# Reading an antibody's interface with an OmpA-like domain

A phenylalanine stands out on one helix of the target, an OmpA-like domain-containing protein, in a site that also takes in neighboring helices, loops and an arginine-bearing strand. What should an antibody Fv offer such a surface? Every structure and outcome here is computed, and no affinity is measured.

Target: MTPTGRTRIDNTLAELKSSGIRLRSISIVGHTDPIGSLEFNQRLSVARANSVRDYLVAQGVPANIIQTEGRGPSELKVTEADCRAQGKAKNRTALIACYEPNRRVDIRAAGEQGG

Starting Fv: VH: QVQLVQSGAEVKKPGSSVKVSCKASGGISRFSGIGWVRQAPGQGLEWVGSVSLSDGTANYARKFQGRVTITADKSSNIAYMELTSLRFEDTAVYYCARLPPVIEITVPYPPPGYIAVWGQGTTVTVSS VL: QSALTQPPSASGSPGQSVTISCTGTYNDPGFGNYVSWYQQHAGKVPKLMIFEGDQRASGVPDRFSGSKSGNTASLTVSGLQAEDEADYYCSSFDINREVDVFGGGTKLTVL

Predicted structure:
């Protein structure tokens, strides 16, 4: 997990605590870019989601409200067509860079707050 | 305690626009959203749309798509609903409501790596 | 033990072809799409030959090729030359360990 991702999680958890928000459910979905085999990417996306879950648990989030899933490359933010339209698919290195938004874990949580 | 205060009543002609404000005060979180619901005379409640206070993302009920714009000013905690091309059937009471907090985080990952550039190496010898 | 299995040695005569295999410790589907191959002459630093399974690094002759079949990556050296005598290492991401790993290396001898 990158320092950027760790920082985003840490800052958000601190803000939730200071805001008095209690987390009720958390969905963690791993994603990949479309490079490589579907089967490898499916397993990678699951591993990514589980790594993020483990980090949240280490930070004190109850494991029983967390669900993880891997979706491989099935939900791309940026497609090859998008990259070609932007002139960012001229070679494999450029395409891999263009695919950066696809390589992610999405965390969606539902909370509750008094008042 | 959270309190929502809306702008005052309006009288509009067909074809015009209305913009209603909703100011949130108290302990409203940026993770919360503001939803808009209307109720025509003698009718039930009808969902109009919502906006996230975290990133300004709006969602609209299909019936209003293209005529409604819902925005938020995160610095002041004011949400706005603007409805254009008004018709007689738009006569209603328009309510704002606080939505439960929703948290979204994206954790980025690097591409697969390889080593194109190497240092020359440093020999370390351990001897007695 | 290395997490990637390579034969400890391989040999061929000038002009022939030699293939070096690289297999994960576990049968991992999709293995080989992110495999890199490195050449190391005695006393020299490693040199990237193949990346992402089958892409030749800049300046690498086209007689070096990478391929994959199922869970095994292969480096093929065709038109074997005396200067190809070196150690060859594969590298790949190990999902189970969540890190990149190297193979044990293959000593290629040109007869």
């Amino acid at each position: 997990m990158t320092p950027t991702g760790r920082t985003r999680i840490d800052n958000t958890l601190a803000e939730l605590k200071s805001s008095g928000i209690r987390l009720r459910s958390i969905s963690i979905v791993g994603h990949t870019d479309p490079i490589g085999s579907l089967e490898f990417n499916q397993r990678l996306s699951v591993a990514r989601a589980n790594s993020v879950r483990d980090y949240l648990v280490a930070q004190g989030v109850p494991a029983n409200i967390i669900q993880t899933e891997g979706r491989g490359p099935s939900e791309l933010k940026v497609t090859e067509a998008d990259c070609r339209a932007q002139g960012k698919a001229k070679n494999r290195t450029a395409l891999i860079a263009c695919y950066e938004p696809n390589r992610r874990v999405d965390i969606r949580a539902a909370g509750e707050q008094g008042g | 305690q959270v309190q929502l205060v809306q702008s005052g009543a309006e009288v509009k002609k067909p074809g015009s626009s209305v913009k209603v404000s909703c100011k949130a005060s108290g302990g409203i979180s940026r993770f919360s959203g503001i939803g808009w619901v209307r109720q025509a005379p003698g009718q039930g409640l009808e969902w109009v749309g919502s906006v996230s206070l975290s990133d300004g993302t709006a969602n609209y009920a299909r019936k209003f798509q293209g005529r409604v714009t819902i925005t938020a000013d995160k610095s002041s905690n004011i949400a706005y609903m603007e409805l254009t091309s008004l018709r007689f059937e738009d006569t209603a009471v328009y309510y704002c409501a606080r939505l439960p907090p929703v948290i979204e985080i994206t954790v980025p990952y690097p591409p697969p790596g390889y080593i194109a550039v190497w240092g020359q190496g440093t020999t370390v010898t351990v001897s007695s | 033990q290395s997490a990637l299995t390579q034969p400890p040695s391989a040999s061929g005569s000038p002009g022939q072809s030699v293939t070096i295999s690289c297999t994960g410790t576990y049968n991992d589907p999709g293995f080989g799409n992110y495999v890199s191959w490195y050449q190391q002459h005695a006393g020299k630093v490693p040199k990237l030959m193949i990346f992402e399974g089958d892409q030749r690094a800049s300046g690498v002759p086209d007689r070096f090729s990478g391929s994959k079949s199922g869970n095994t990556a292969s480096l093929t050296v065709s038109g074997l030359q005396a200067e190809d005598e070196a150690d060859y290492y594969c590298s790949s991401f190990d999902i189970n360990r969540e890190v990149d790993v190297f193979g044990g290396g293959t000593k290629l001898t040109v007869l």

Numbering is sequential along each chain, not by an antibody scheme. Antibody residues are marked heavy-chain or light-chain, and unmarked residues are the target's. Initially, CDR-H3 pairs with the target backbone from R103 to G111, CDR-H1 meets the helix around E15, and the light chain touches that phenylalanine, F40. Each design is built on the best so far, the baseline, and compared with it.

## 1. Heavy-chain P101T + I103V

In CDR-H3, heavy-chain P101 rests against I21, G111 and E112, and heavy-chain I103 against L16 and A109. Both pair with the target backbone. What happens with threonine and valine, which favor strands?

Prediction: The design scores far below the baseline, and no reliable binding pose emerges. Proline's rigidity or isoleucine's extra carbon may be needed, but their effects cannot be separated.

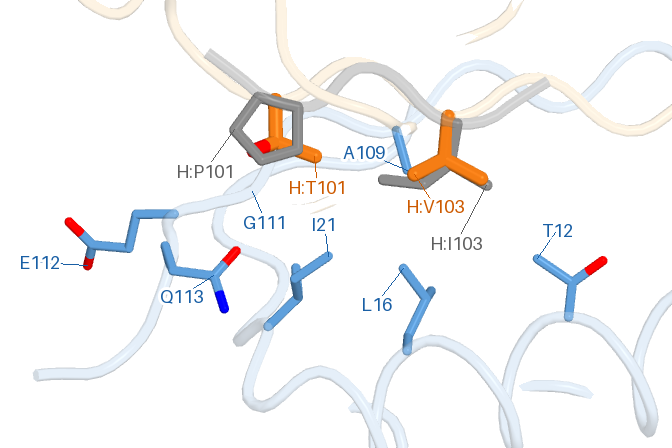
Heavy-chain P101T + I103V near L16, I21, A109 and G111, with old side chains gray, new ones orange and target residues blue. Only one of the repeated predictions is pictured each time, with dashes for its possible hydrogen bonds; some don't hold up in repeat predictions, and the text doesn't count them.

## 2. Heavy-chain F31N

Heavy-chain F31, in CDR-H1, lies against T12, E15, L16 and I21. How does a small amide fare there?

Prediction: Predicted affinity decreases sharply. The antibody cannot be placed with confidence, probably because asparagine is too short and polar to cover L16 and I21.

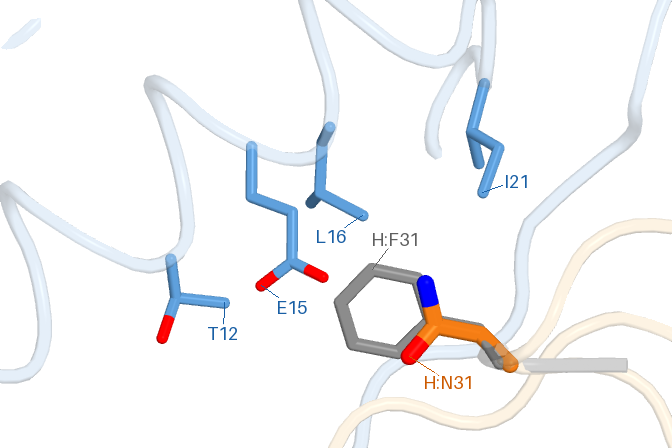
Heavy-chain F31N with T12, E15, L16 and I21.

## 3. Heavy-chain Y114R

Heavy-chain Y114, late in CDR-H3, has no lasting contact with the target. Does arginine change anything?

Prediction: The mutation is expected to help, and it enters the baseline. Arginine reaches I96, presumably with its flexible hydrocarbon stem. Heavy-chain E104 also settles against R108, and the heavy-chain P110 backbone hydrogen-bonds to R48, suggesting a better-seated loop.

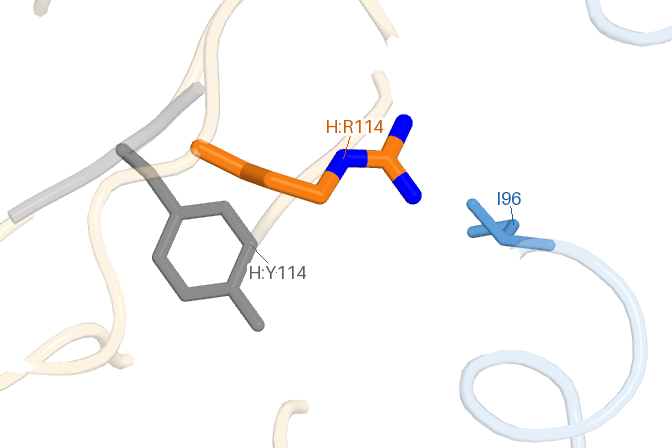
Heavy-chain Y114R with I96.

## 4. Heavy-chain I103E + I105Y

Heavy-chain I103 touches L16 and A109, while heavy-chain I105 touches I9, T12 and I107. Do an acid and an aromatic ring suit this space between helix and strand?

Prediction: The pair is expected to reduce affinity greatly. No convincing complex forms. Burying a charge, crowding the space, or both could be responsible.

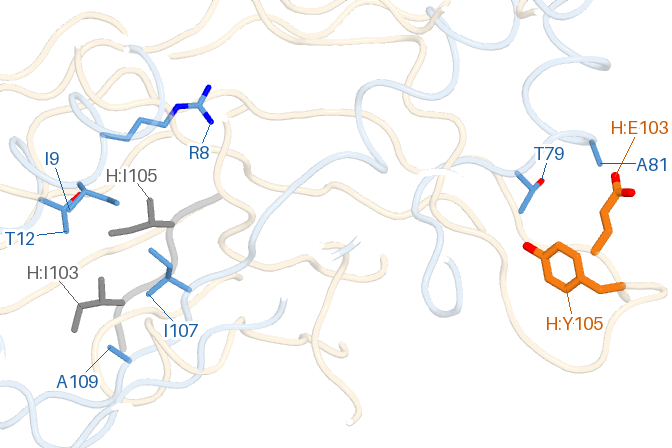
Heavy-chain I103E + I105Y laid onto the earlier pose, with I9, T12, I107 and A109.

## 5. Heavy-chain P101V + light-chain E98Q

Heavy-chain P101 contacts I21 and pairs with G111. Light-chain E98, in CDR-L3, hydrogen-bonds to the M1 backbone. What follows from removing the ring and the charge?

Prediction: Predicted affinity decreases steeply. Valine holds no stable contact and heavy-chain F31 leaves T12, although glutamine finds hydrogen bonds to S51 and the A47 backbone. Together with design 1, this suggests that proline braces the loop, though it is never replaced alone.

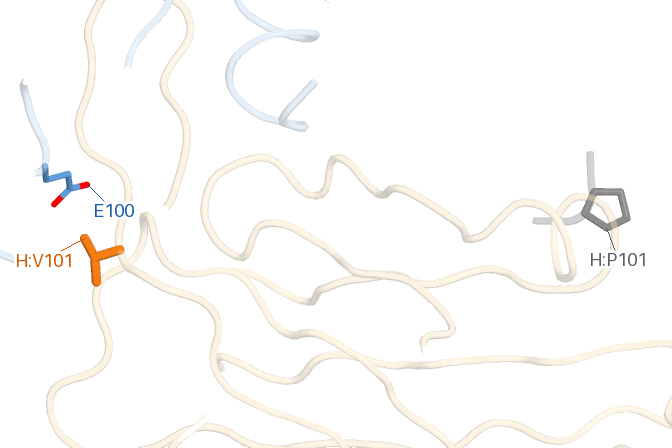
Heavy-chain P101V with E100, the old antibody laid onto the new pose.

## 6. Heavy-chain F31G + Y109P

Heavy-chain F31 covers the L16 patch. Heavy-chain Y109 contacts M1, R48 and R103 through V105, pairing its backbone with that of R103. Can glycine and proline serve instead?

Prediction: These mutations are expected to hurt badly, and the pose becomes uncertain. Both aromatic rings are gone, and proline lacks the backbone NH used in strand pairing, so either change might suffice.

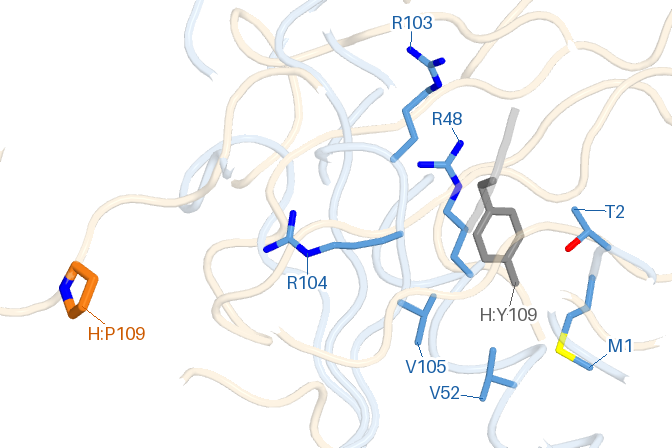
Heavy-chain Y109P laid onto the earlier pose, with R48, R103, R104 and V105.

## 7. Heavy-chain T106I + Y109F

Heavy-chain T106 touches R104 and hydrogen-bonds to D106 and, through its backbone, R8. Heavy-chain Y109 sits by R48 and V105. Do their hydroxyls matter?

Prediction: The design scores about level with the baseline, which stays. Isoleucine loses the D106 bond, while phenylalanine keeps the R103 pairing and adds V52. The hydroxyls may be dispensable, or new packing may offset their loss.

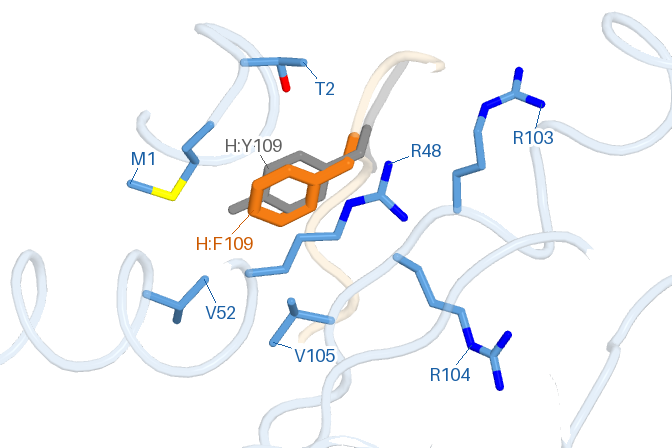
Heavy-chain Y109F with R48, V52, R103 and V105.

## 8. Heavy-chain R98Q

At the base of CDR-H3, heavy-chain R98 only grazes Q113 and G114. What does neutral glutamine do?

Prediction: Predicted affinity is essentially unchanged, and arginine stays. Glutamine makes no persistent contact, heavy-chain G27 loses its bond to Q113, and light-chain E98 gains one to S51. The charge seems to contribute little.

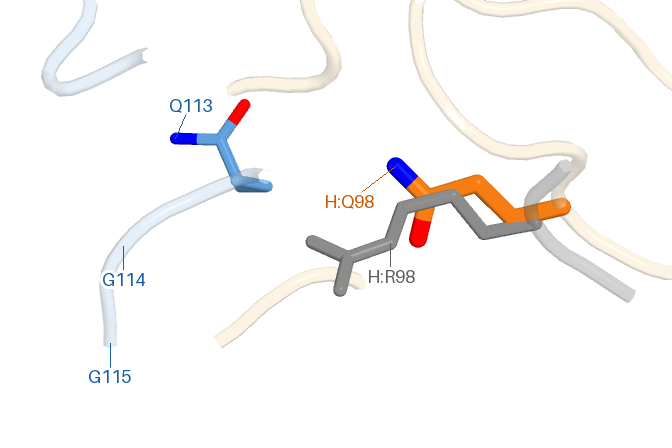
Heavy-chain R98Q with Q113, G114 and G115.

## 9. Heavy-chain E104G + heavy-chain P110A + light-chain Y34A

Heavy-chain E104 forms a salt bridge with R108, and the heavy-chain P110 backbone bonds to R48. Light-chain Y34 touches F40 and hydrogen-bonds to N41 and the I35 backbone. What if all three shrink?

Prediction: A large decrease in affinity is expected, with no dependable pose. A lost salt bridge, a looser loop and an uncovered F40 are all plausible causes.

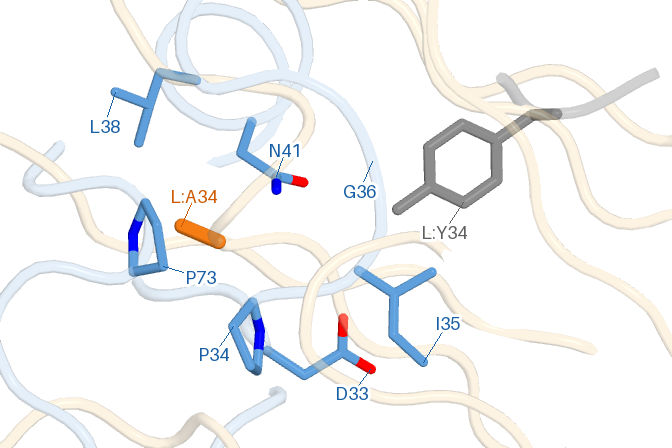
Light-chain Y34A laid onto the earlier pose, with I35, G36 and N41.

## 10. Heavy-chain P108Y + light-chain G30P + light-chain N33D

Heavy-chain P108 touches T4 and R8, its backbone bonding to T2. In CDR-L1, light-chain G30 skims S37 and F40, and light-chain N33 meets G36. How does reshaping both loops turn out?

Prediction: The design scores above the baseline and replaces it. Tyrosine lies against P101 and R104, proline against E39 and F40, and aspartate hydrogen-bonds to the side chain and backbone of S37. Acids often suit such places at the start of a helix. Together these gains apparently outweigh losing the heavy-chain P110 bond to R48 and the light-chain D28 salt bridge to R43.

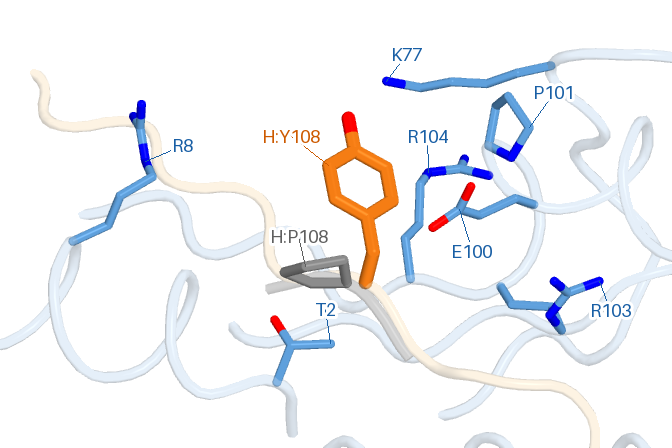
Heavy-chain P108Y with T2, R8, P101 and R104.

## 11. Heavy-chain V102T + Y108W

Heavy-chain V102 leans on R108, and heavy-chain Y108 on P101 and R104. What do a hydroxyl and a larger ring bring?

Prediction: The pair is expected to make little difference and is not kept. Threonine only brushes A109, while tryptophan retains P101 and trades R104 for R8. Either ring seems to fit.

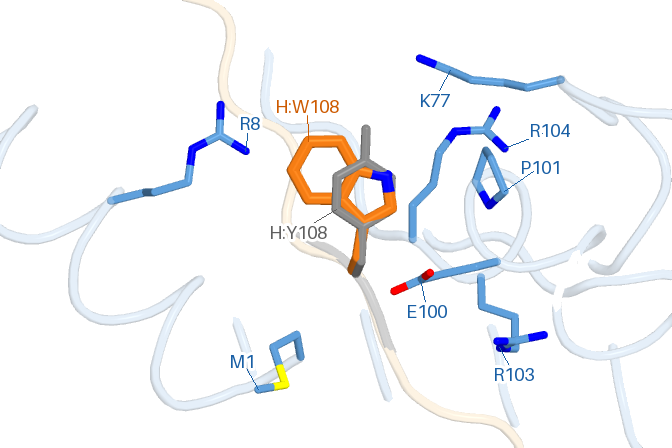
Heavy-chain Y108W with R8, P101 and R104.

## 12. Heavy-chain S32N + light-chain Y34F

Heavy-chain S32, in CDR-H1, scarcely reaches Q113. Light-chain Y34 contacts I35 and F40 and bonds to the I35 backbone. What comes of lengthening one and removing the other's hydroxyl?

Prediction: Predicted affinity increases, and both mutations join the baseline. Asparagine hydrogen-bonds to Q113, which now also rests against heavy-chain R98 and heavy-chain P101. Phenylalanine gives up the hydrogen bond but covers I35, G36 and F40. The benefit could come from either site.

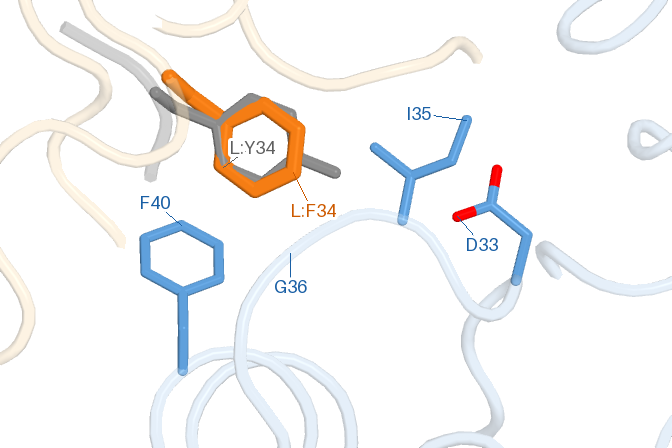
Light-chain Y34F with I35, G36 and F40.

## 13. Heavy-chain Y109P + heavy-chain R114G + light-chain D28N

Heavy-chain Y109 still contacts R48 and R103 through V105. Heavy-chain R114 now just grazes T93 and I96, as light-chain D28 does R43. How does this combination fare?

Prediction: It scores far below the baseline. Proline's backbone bonds to R108 instead of R103, and light-chain D33 loses G36 and the S37 backbone, suggesting a shifted pose. As in design 6, the proline is a suspect but is not tested alone.

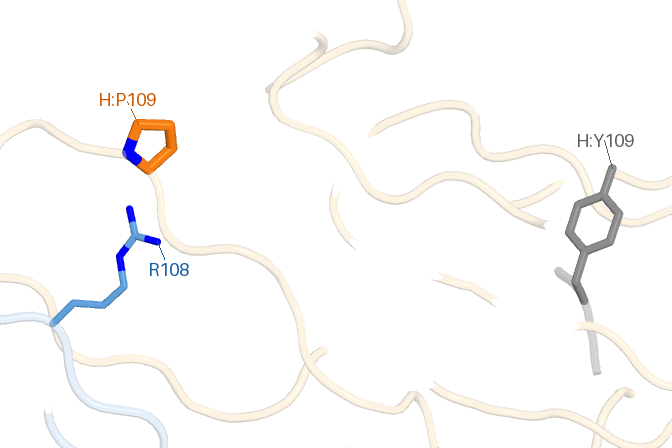
Heavy-chain Y109P with R108, the old antibody laid onto the new pose.

## 14. Heavy-chain V107F + light-chain D28W

Heavy-chain V107 touches G5 and pairs with V105, while light-chain D28 lies at the edge of R43. What does extra bulk do?

Prediction: Expected affinity holds about steady, so the baseline stands. Phenylalanine keeps the pairing and reaches R8, I9, V52 and I107, while tryptophan remains peripheral. The contacts do not explain why the added packing brings no gain.

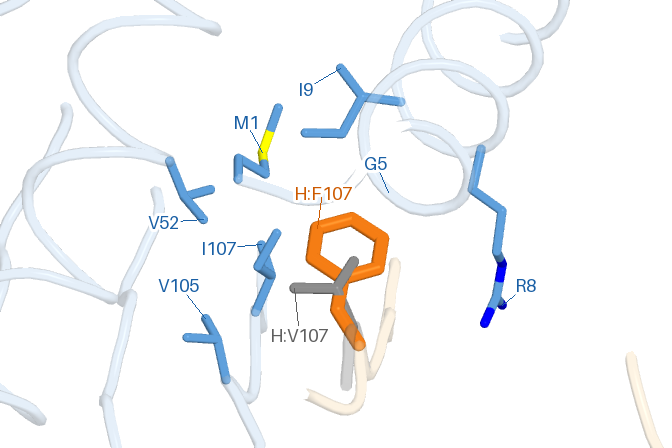
Heavy-chain V107F with R8, I9, V52, V105 and I107.

## What does this target want?

Design 12 is the overall best, carrying heavy-chain S32N + P108Y + Y114R and light-chain G30P + N33D + Y34F. It scores far above the start, with moderate confidence in its predicted interface.

Final Fv: VH: QVQLVQSGAEVKKPGSSVKVSCKASGGISRFNGIGWVRQAPGQGLEWVGSVSLSDGTANYARKFQGRVTITADKSSNIAYMELTSLRFEDTAVYYCARLPPVIEITVYYPPPGRIAVWGQGTTVTVSS VL: QSALTQPPSASGSPGQSVTISCTGTYNDPPFGDFVSWYQQHAGKVPKLMIFEGDQRASGVPDRFSGSKSGNTASLTVSGLQAEDEADYYCSSFDINREVDVFGGGTKLTVL

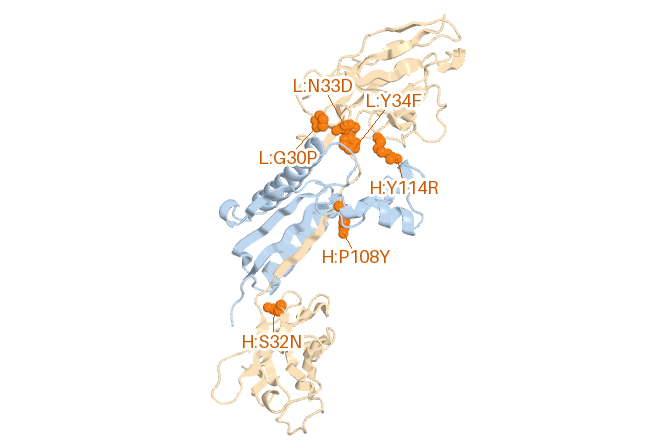
The final complex, with the target pale blue, the antibody pale orange and side chains that differ from the start as orange spheres.

The predictions favor a CDR-H3 that pairs with the target's strand, with proline at heavy-chain 101, aliphatic side chains at heavy-chain 103 and 105, an acid facing R108, and aromatic rings at heavy-chain 108 and 109. Single mutations support phenylalanine at heavy-chain 31 and arginine at heavy-chain 114. Combined mutations also favor an amide at heavy-chain 32 for Q113, proline at light-chain 30 and phenylalanine at light-chain 34 around F40, and aspartate at light-chain 33 beside S37.

They argue against stripping the rings from heavy-chain 31, heavy-chain 109 or light-chain 34, replacing heavy-chain P101, or putting charge and bulk at heavy-chain 103 and 105, although only the first of these is tested alone.